Interviewer: The target is a phasin domain-containing protein from Hyphomicrobiales.

Target sequence: MADAKNNDPFGLGNAQAMMGMDPAKMTETFRAMTQKSMEQSKEAYGRMRSAADEATKALESTMENAHQGSLQLSKKALDAMRANADLGFQHLDAMMGAKSFSEVIEMQTTYLRQQAELNTTQAKEIQTLTQSVAQEMMKPGKEAFEKASKQASK

Starting minibinder: STERIAERAKADYREAAEILREELGPDNPRVPGLEESILTQGAGHLLFAFARLMDDPEEVAELARELERVKEEVLEEFAESR

Here is the predicted structure of the unmutated complex.
């Protein structure tokens, strides 16, 4: 039993041993769990940024000058994805420095408000750009129609 | 307790959903997707932070279940009010 107490490699299911852990050992245990979760979150944000970069590159390689409006809309949407990922990473990084439950709760409240505000700004900007692009796409056809009407009247 | 943390998160989720609906309009087709995305990210971030500070891995697992529950409750609440 004495050797088993010092060599319990699993520490599982022994609530008394876990209660008796010194704070540094508990911190190390939660650090390992947090690191896996942080790595998964960083991978998700990294995939989002990589997808945005690759989508932008693909759009640019397949677009003609007549599709500049579609490129602008697509780049705006991908820039929004990057901004969302950056805010999320900055918030996760800040939380790794939090020392108390109260700090975590306040950082979470601030983050959710900031994220919601960012998303509403992004949605409004995309809506405005969509409207502007639609107007610019109609402009060449309107000018061509006016020229044709003038020619016909000669 | 995990229950108290989850109830505070639920209030924050409501506030975020209300910001989206107030600024974009409750019938804006982007709102449901934004609500789900923000609440999912918020739940994940909160779980990561508390996993670092909590001293019992089973409490972390319970928090994860509670955060998913309150996220779904808020999403259903706003879906019904649309």
């Amino acid at each position: 039993m004495a050797d088993a107490k010092n060599n319990d490699p699993f520490g599982l299911g022994n609530a008394q041993a876990m209660m008796g852990m010194d704070p540094a050992k508990m911190t190390e245990t939660f650090r390992a769990m947090t690191q896996k979760s942080m790595e998964q979150s960083k991978e998700a944000y990294g995939r989002m940024r990589s997808a945005a970069d690759e989508a932008t590159k693909a759009l640019e390689s397949t677009m003609e000058n007549a599709h500049q409006g579609s490129l602008q809309l697509s780049k705006k949407a991908l820039d929004a994805m990057r901004a969302n990922a950056d805010l999320g990473f900055q918030h996760l990084d800040a939380m790794m420095g939090a020392k108390s439950f109260s700090e975590v709760i306040e950082m979470q409240t601030t983050y959710l408000r900031q994220q919601a505000e960012l998303n509403t700004t992004q949605a409004k900007e995309i809506q405005t750009l969509t409207q502007s692009v639609a107007q610019e796409m109609m402009k060449p056809g309107k000018e061509a129609f006016e020229k044709a009407s003038k020619q016909a009247s000669k | 307790s995990t229950e108290r943390i989850a109830e505070r998160a639920k209030a924050d989720y409501r506030e975020a959903a209300e910001i989206l609906r107030e600024e974009l309009g409750p019938d804006n087709p982007r709102v449901p997707g934004l609500e789900e995305s923000i609440l999912t990210q918020g739940a994940g971030h909160l779980l990561f932070a508390f996993a670092r500070l909590m001293d019992d891995p089973e409490e972390v697992a319970e928090l994860a279940r509670e955060l998913e529950r309150v996220k779904e409750e808020v999403l259903e609440e706003f879906a019904e009010s649309r």

Designer: All structures and binding effects here are computed, not measured.

Interviewer: Binder Leu20 touches target Ala116, and binder Ala51 grazes target Phe30 and Thr34. Are L20V and A51L together a help, a hindrance, or neither?

Designer: A predicted hindrance, so the start remains our reference. No reliable pose emerges, leaving the cause open.

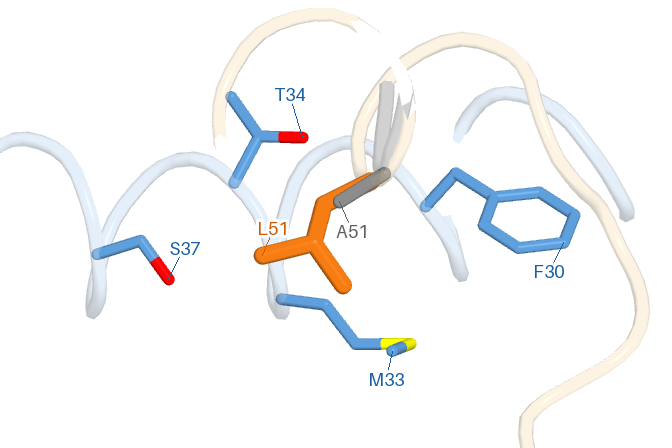
A51L overlaid on the earlier pose near target Phe30 and Thr34, with old side chains gray, new ones orange and target residues blue. Dashes in these pictures mark polar contacts in a single prediction; the discussion ignores those that don't recur across predictions.

Interviewer: Binder Arg8 meets target Ile105, while binder Pro57 has no steady partner. Should we expect improvement from R8T with P57V?

Designer: No, expect a decline. The placement becomes uncertain; threonine may lack arginine's reach, but either mutation could be responsible.

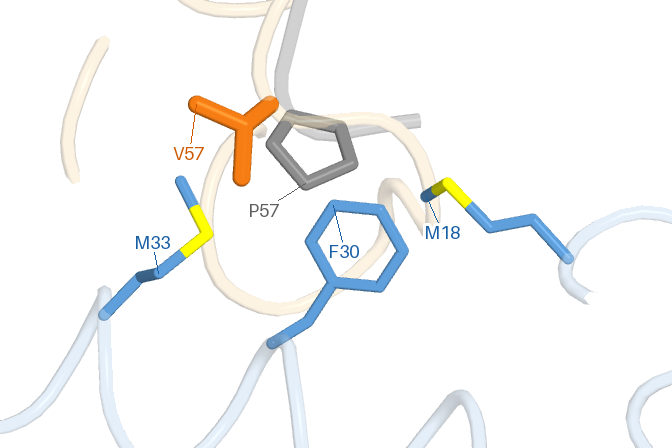
P57V overlaid on the earlier pose near target Met18, Phe30 and Met33.

Interviewer: Binder Asp12 hydrogen-bonds to target Thr109, and binder Ala49 sits against target Met95 and Val104. How do D12L and A49S alter recognition?

Designer: Predicted recognition worsens sharply, with no dependable pose. Leucine cannot make that hydrogen bond, and serine brings polarity to a greasy patch; either might matter.

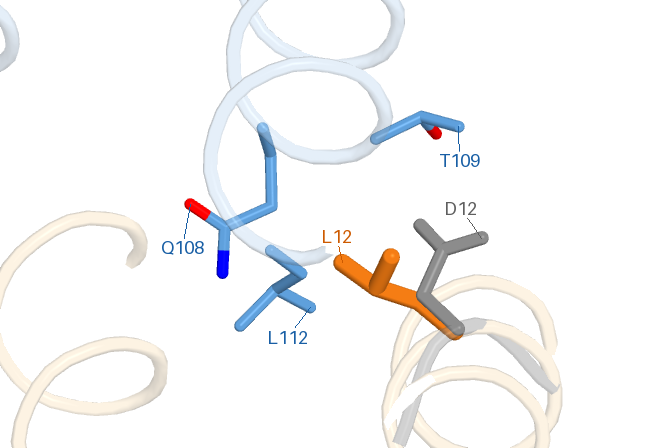
D12L overlaid on the earlier pose near target Gln108, Thr109 and Leu112.

Interviewer: Binder Phe50 contacts target Phe101, Val104 and Ile105; the binder's loop residue Met54 brushes Phe101. Rate F50L with M54S.

Designer: The pair helps in the predictions and becomes the reference. Leu50 keeps Phe101 and Val104, while Ser54 touches Phe101 and forms a backbone hydrogen bond with target Arg31. Binder Ile5 also reaches Phe101, though binder His45 loses its hydrogen bond to target His91. Smaller side chains may let the binder settle around Phe101.

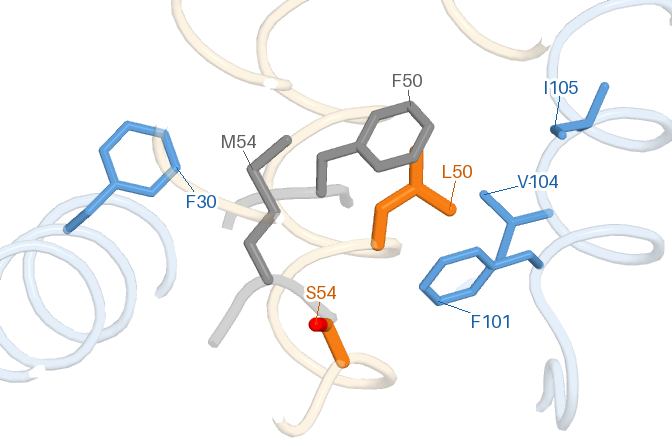
F50L and M54S beside target Phe30, Phe101, Val104 and Ile105.

Interviewer: Binder Arg8 now touches target Ile105, salt-bridges Glu106 and hydrogen-bonds to Thr109. Binder Leu46 meets target Gln108. Does the R8S, L46R variant bind less well than the reference?

Designer: Yes, less well, as modelled. Arg46 retains Gln108, but Ser8 only skims Ile105. Losing Arg8's polar links is a plausible cost, as is placing a charge near hydrophobic residues.

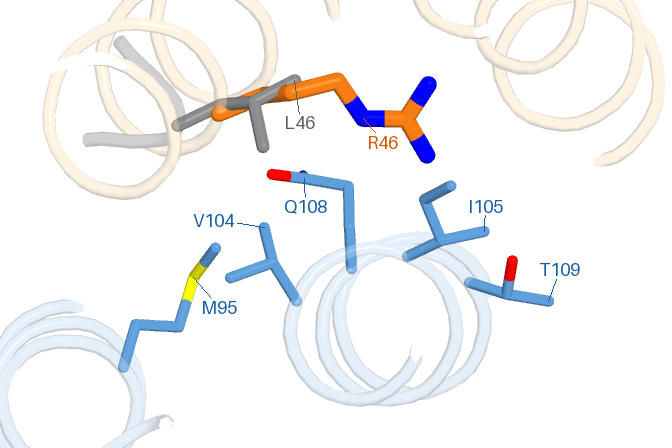
L46R beside target Val104, Ile105 and Gln108.

Interviewer: Back to binder Ala49, on the second helix against target Met95 and Val104. Is binding lost with A49G?

Designer: No, predicted binding improves, and this becomes the reference. Gly49 only grazes those residues, and binder His45 regains its bond to target His91. Glycine usually destabilises helices, but here removing a methyl may allow a closer fit.

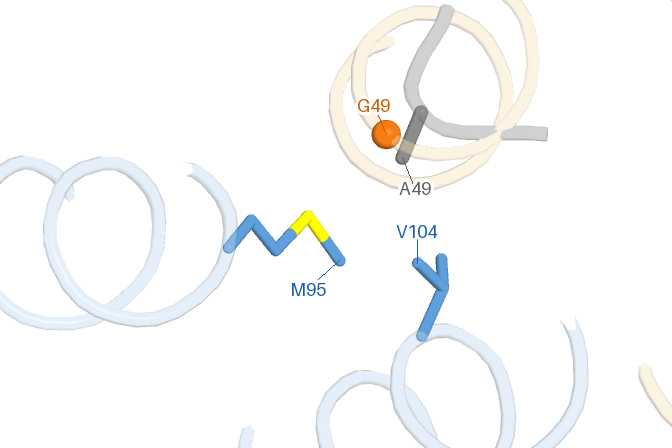
A49G beside target Met95 and Val104.

Interviewer: Binder Ile38 lies against target Gln115, Ala116 and Asn119, and binder Phe48 against target Met96. Your verdict on I38N with F48N?

Designer: A major predicted hindrance, without a trustworthy pose. Small, polar asparagines probably cannot replace that hydrophobic packing, though the individual costs are unknown.

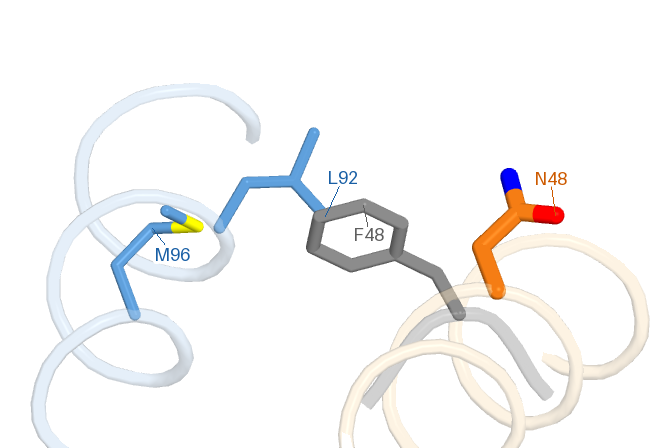
F48N overlaid on the earlier pose near target Leu92 and Met96.

Interviewer: Binder Ala16 lightly contacts target Leu112 and Ala116, and binder Gly42 makes a backbone hydrogen bond to target Gln108. Would A16M with G42L improve things?

Designer: No, expect a decline. Both new side chains reach Leu112, and Leu42 keeps the bond while touching target Gln108 and Tyr111. However, binder Ile19 loses target Arg113 and Glu117, and binder Ile38 loses Ala116. The bulk may wedge the helices apart.

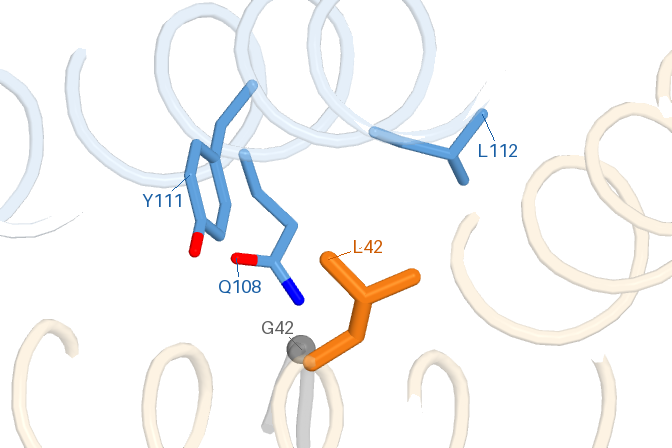
G42L beside target Gln108, Tyr111 and Leu112, with the old binder overlaid on the new pose.

Interviewer: Binder Leu46 touches target Gln108. Binder Arg52 rests on target Met96 and hydrogen-bonds to the backbones of Met95, Met96 and Ala98. What do L46K and R52K do to recognition?

Designer: It worsens greatly in the model, and no convincing pose remains. Lysine keeps arginine's charge but lacks its branched array of hydrogen-bond donors. The new charge at 46 could also contribute.

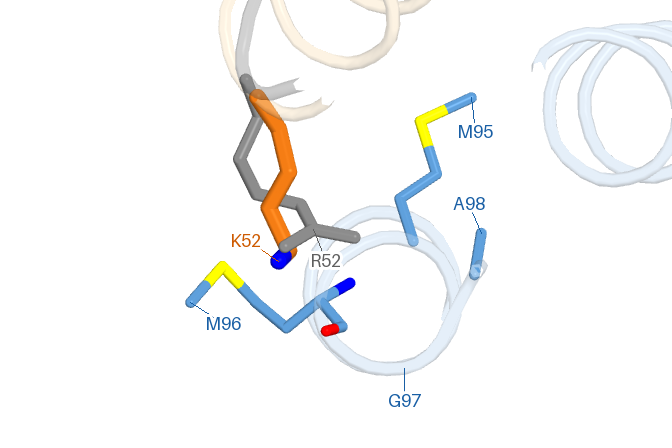
R52K overlaid on the earlier pose near target Met95, Met96, Gly97 and Ala98.

Interviewer: Binder Leu20 meets target Ala116, and binder Leu53 nestles against target Lys99, Ser100 and Phe101. How do you rate L20A with L53M?

Designer: The pair is predicted to hurt badly, leaving the pose unresolved. Both variants that shorten Leu20 decline, suggesting its size matters, but each carries another mutation.

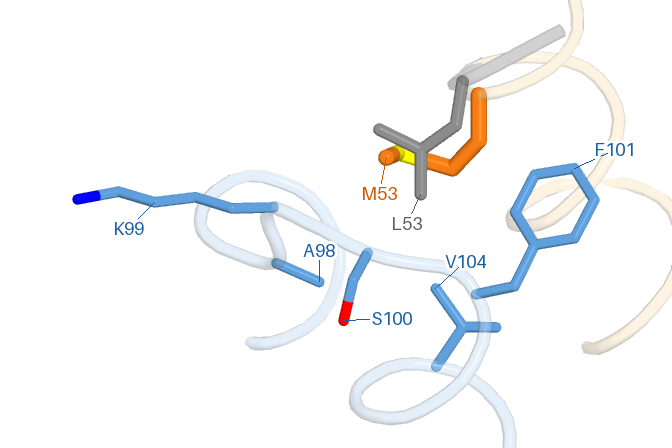
L53M overlaid on the earlier pose near target Lys99, Ser100 and Phe101.

Interviewer: Binder Glu23 touches target Thr120 and salt-bridges Lys124, while binder Arg30 skims target Ala123. Does the E23K, R30M variant bind less well?

Designer: No, it is predicted to bind better and becomes the reference. Lys23 keeps Thr120, salt-bridges target Glu117 and makes a backbone hydrogen bond with Lys124. Met30 lies against target Ala123 and Gln127, and binder Asn28 gains a hydrogen bond to Gln127, although binder His45 again loses its bond to target His91. The new charge pairing and added packing may both contribute.

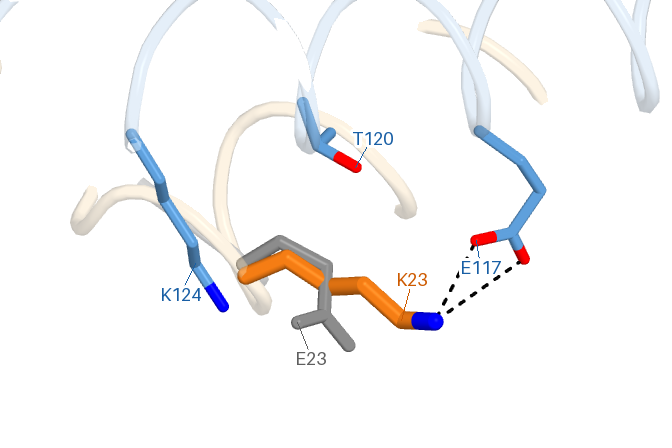
E23K beside target Glu117, Thr120 and Lys124.

Interviewer: Binder Ala16 still grazes target Leu112 and Ala116. Is binding lost with A16R?

Designer: Yes, predicted binding falls steeply. Arg16 contacts target Leu112 and Arg113, bringing positive charges together, and binder Ile19 loses Arg113 and Glu117. The methionine variant loses those contacts too, suggesting crowding, here compounded by repulsion.

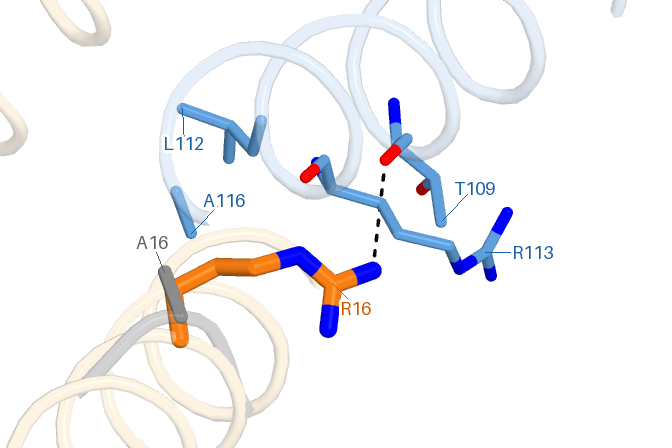
A16R beside target Leu112, Arg113 and Ala116.

Interviewer: Binder Gly49 lightly touches target Met95 and Val104. Is G49V a help, a hindrance, or neither?

Designer: A large predicted hindrance. Valine contacts both, but binder Phe48 loses target Met96, and binder Arg52 loses its bonds to the target backbone at Met95 and Ala98. The branched side chain probably props the helix away, consistent with glycine outperforming alanine.

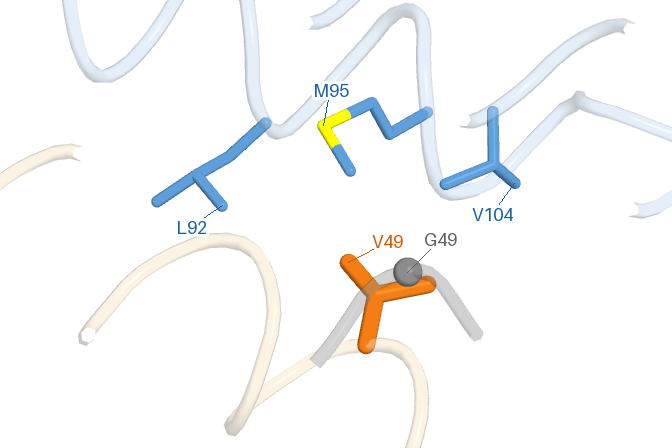
G49V beside target Leu92, Met95 and Val104.

Interviewer: Binder Lys71, on the third helix, has no steady target contact. Should we expect improvement from K71P?

Designer: No, expect no meaningful change, so the reference stays. Proline finds no lasting partner either, which may explain the indifference, though it can disrupt helices.

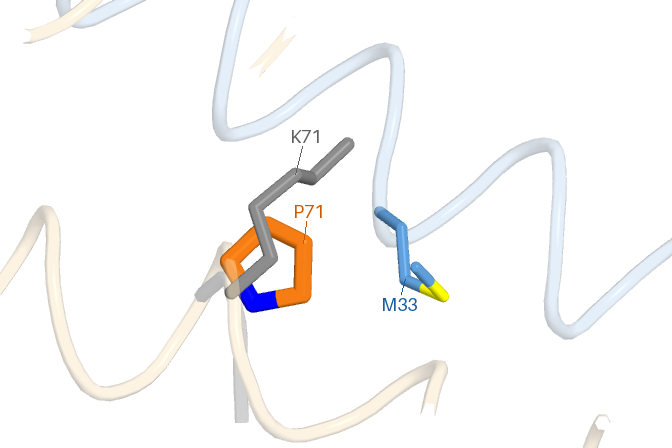
K71P with target Met33, the old binder overlaid on the new pose.

Interviewer: Binder Leu24 fits against target Thr120, Ala123 and Lys124. How does L24F alter recognition?

Designer: Predicted recognition worsens severely, with no credible pose. The rigid ring may be too large for this spot.

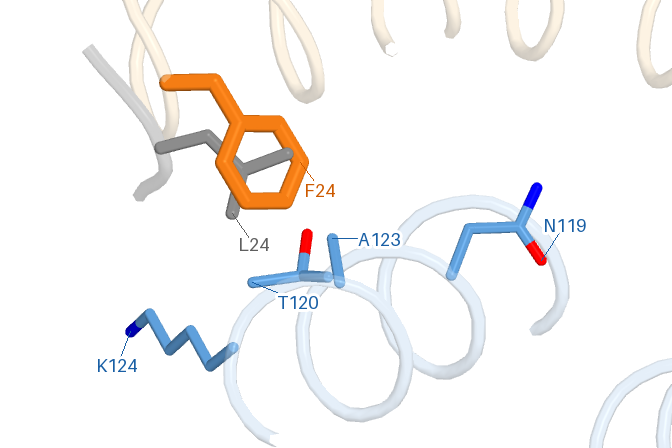
L24F overlaid on the earlier pose near target Thr120, Ala123 and Lys124.

Interviewer: Binder Leu46 touches target Gln108. Rate L46F.

Designer: Neutral in the predictions, so leucine stays. Phe46 adds target Val104 and Ile105, and binder Leu53 gains target Ala98, but binder Ile5 loses Ile105. The gains and loss may cancel.

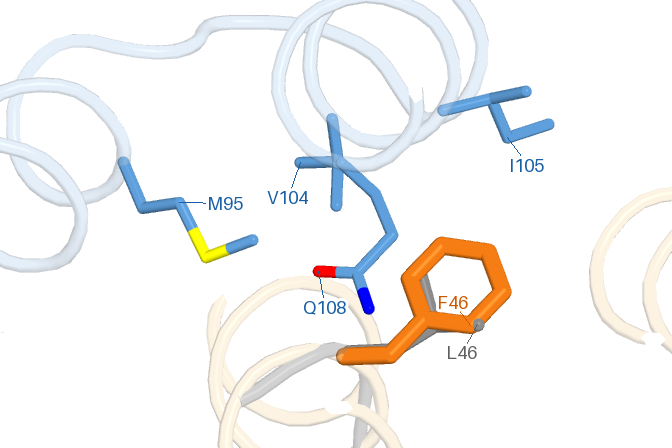
L46F beside target Val104, Ile105 and Gln108.

Interviewer: Which design comes out best?

Designer: The one carrying E23K, R30M, A49G, F50L and M54S. It is predicted to bind far better than the start, with a confidently modelled interface.

Final sequence: STERIAERAKADYREAAEILREKLGPDNPMVPGLEESILTQGAGHLLFGLARLSDDPEEVAELARELERVKEEVLEEFAESR

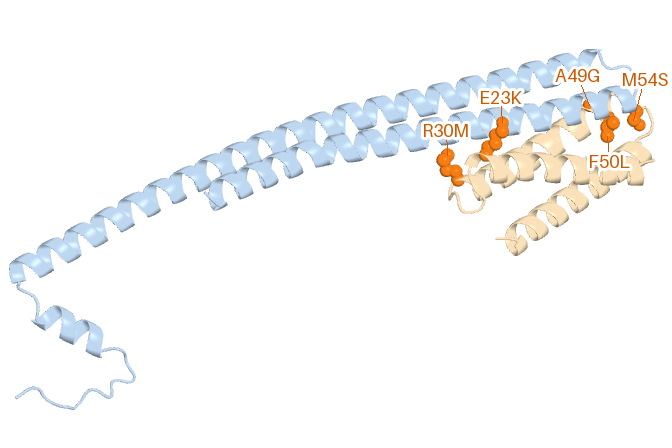
The final complex, with the target pale blue, the binder pale orange and the changed side chains as orange spheres.

Interviewer: What does this target want from a binder?

Designer: The predictions favor hydrophobic side chains of fitting size along the binder's first two helices. Binder Ile5, Leu50 and Leu53 surround target Phe101, and binder Phe48 covers target Leu92 and Met96. Binder Ile19, Leu20 and Ile38 meet target Ala116, while binder Leu24 and Met30 meet target Ala123.

They also favor matched polar partners: binder Arg8 with target Glu106, binder Asp12 with target Thr109, binder Lys23 with target Glu117, and binder Arg52 with the target backbone at Met95, Met96 and Ala98. Much of this rests on paired mutations, so individual contributions remain uncertain.

Single mutations speak most clearly. The predictions favor glycine at binder position 49 and accept leucine or phenylalanine at 46. They argue against bulk at 49, an aromatic ring at 24, and a large positive side chain at 16, beside target Arg113.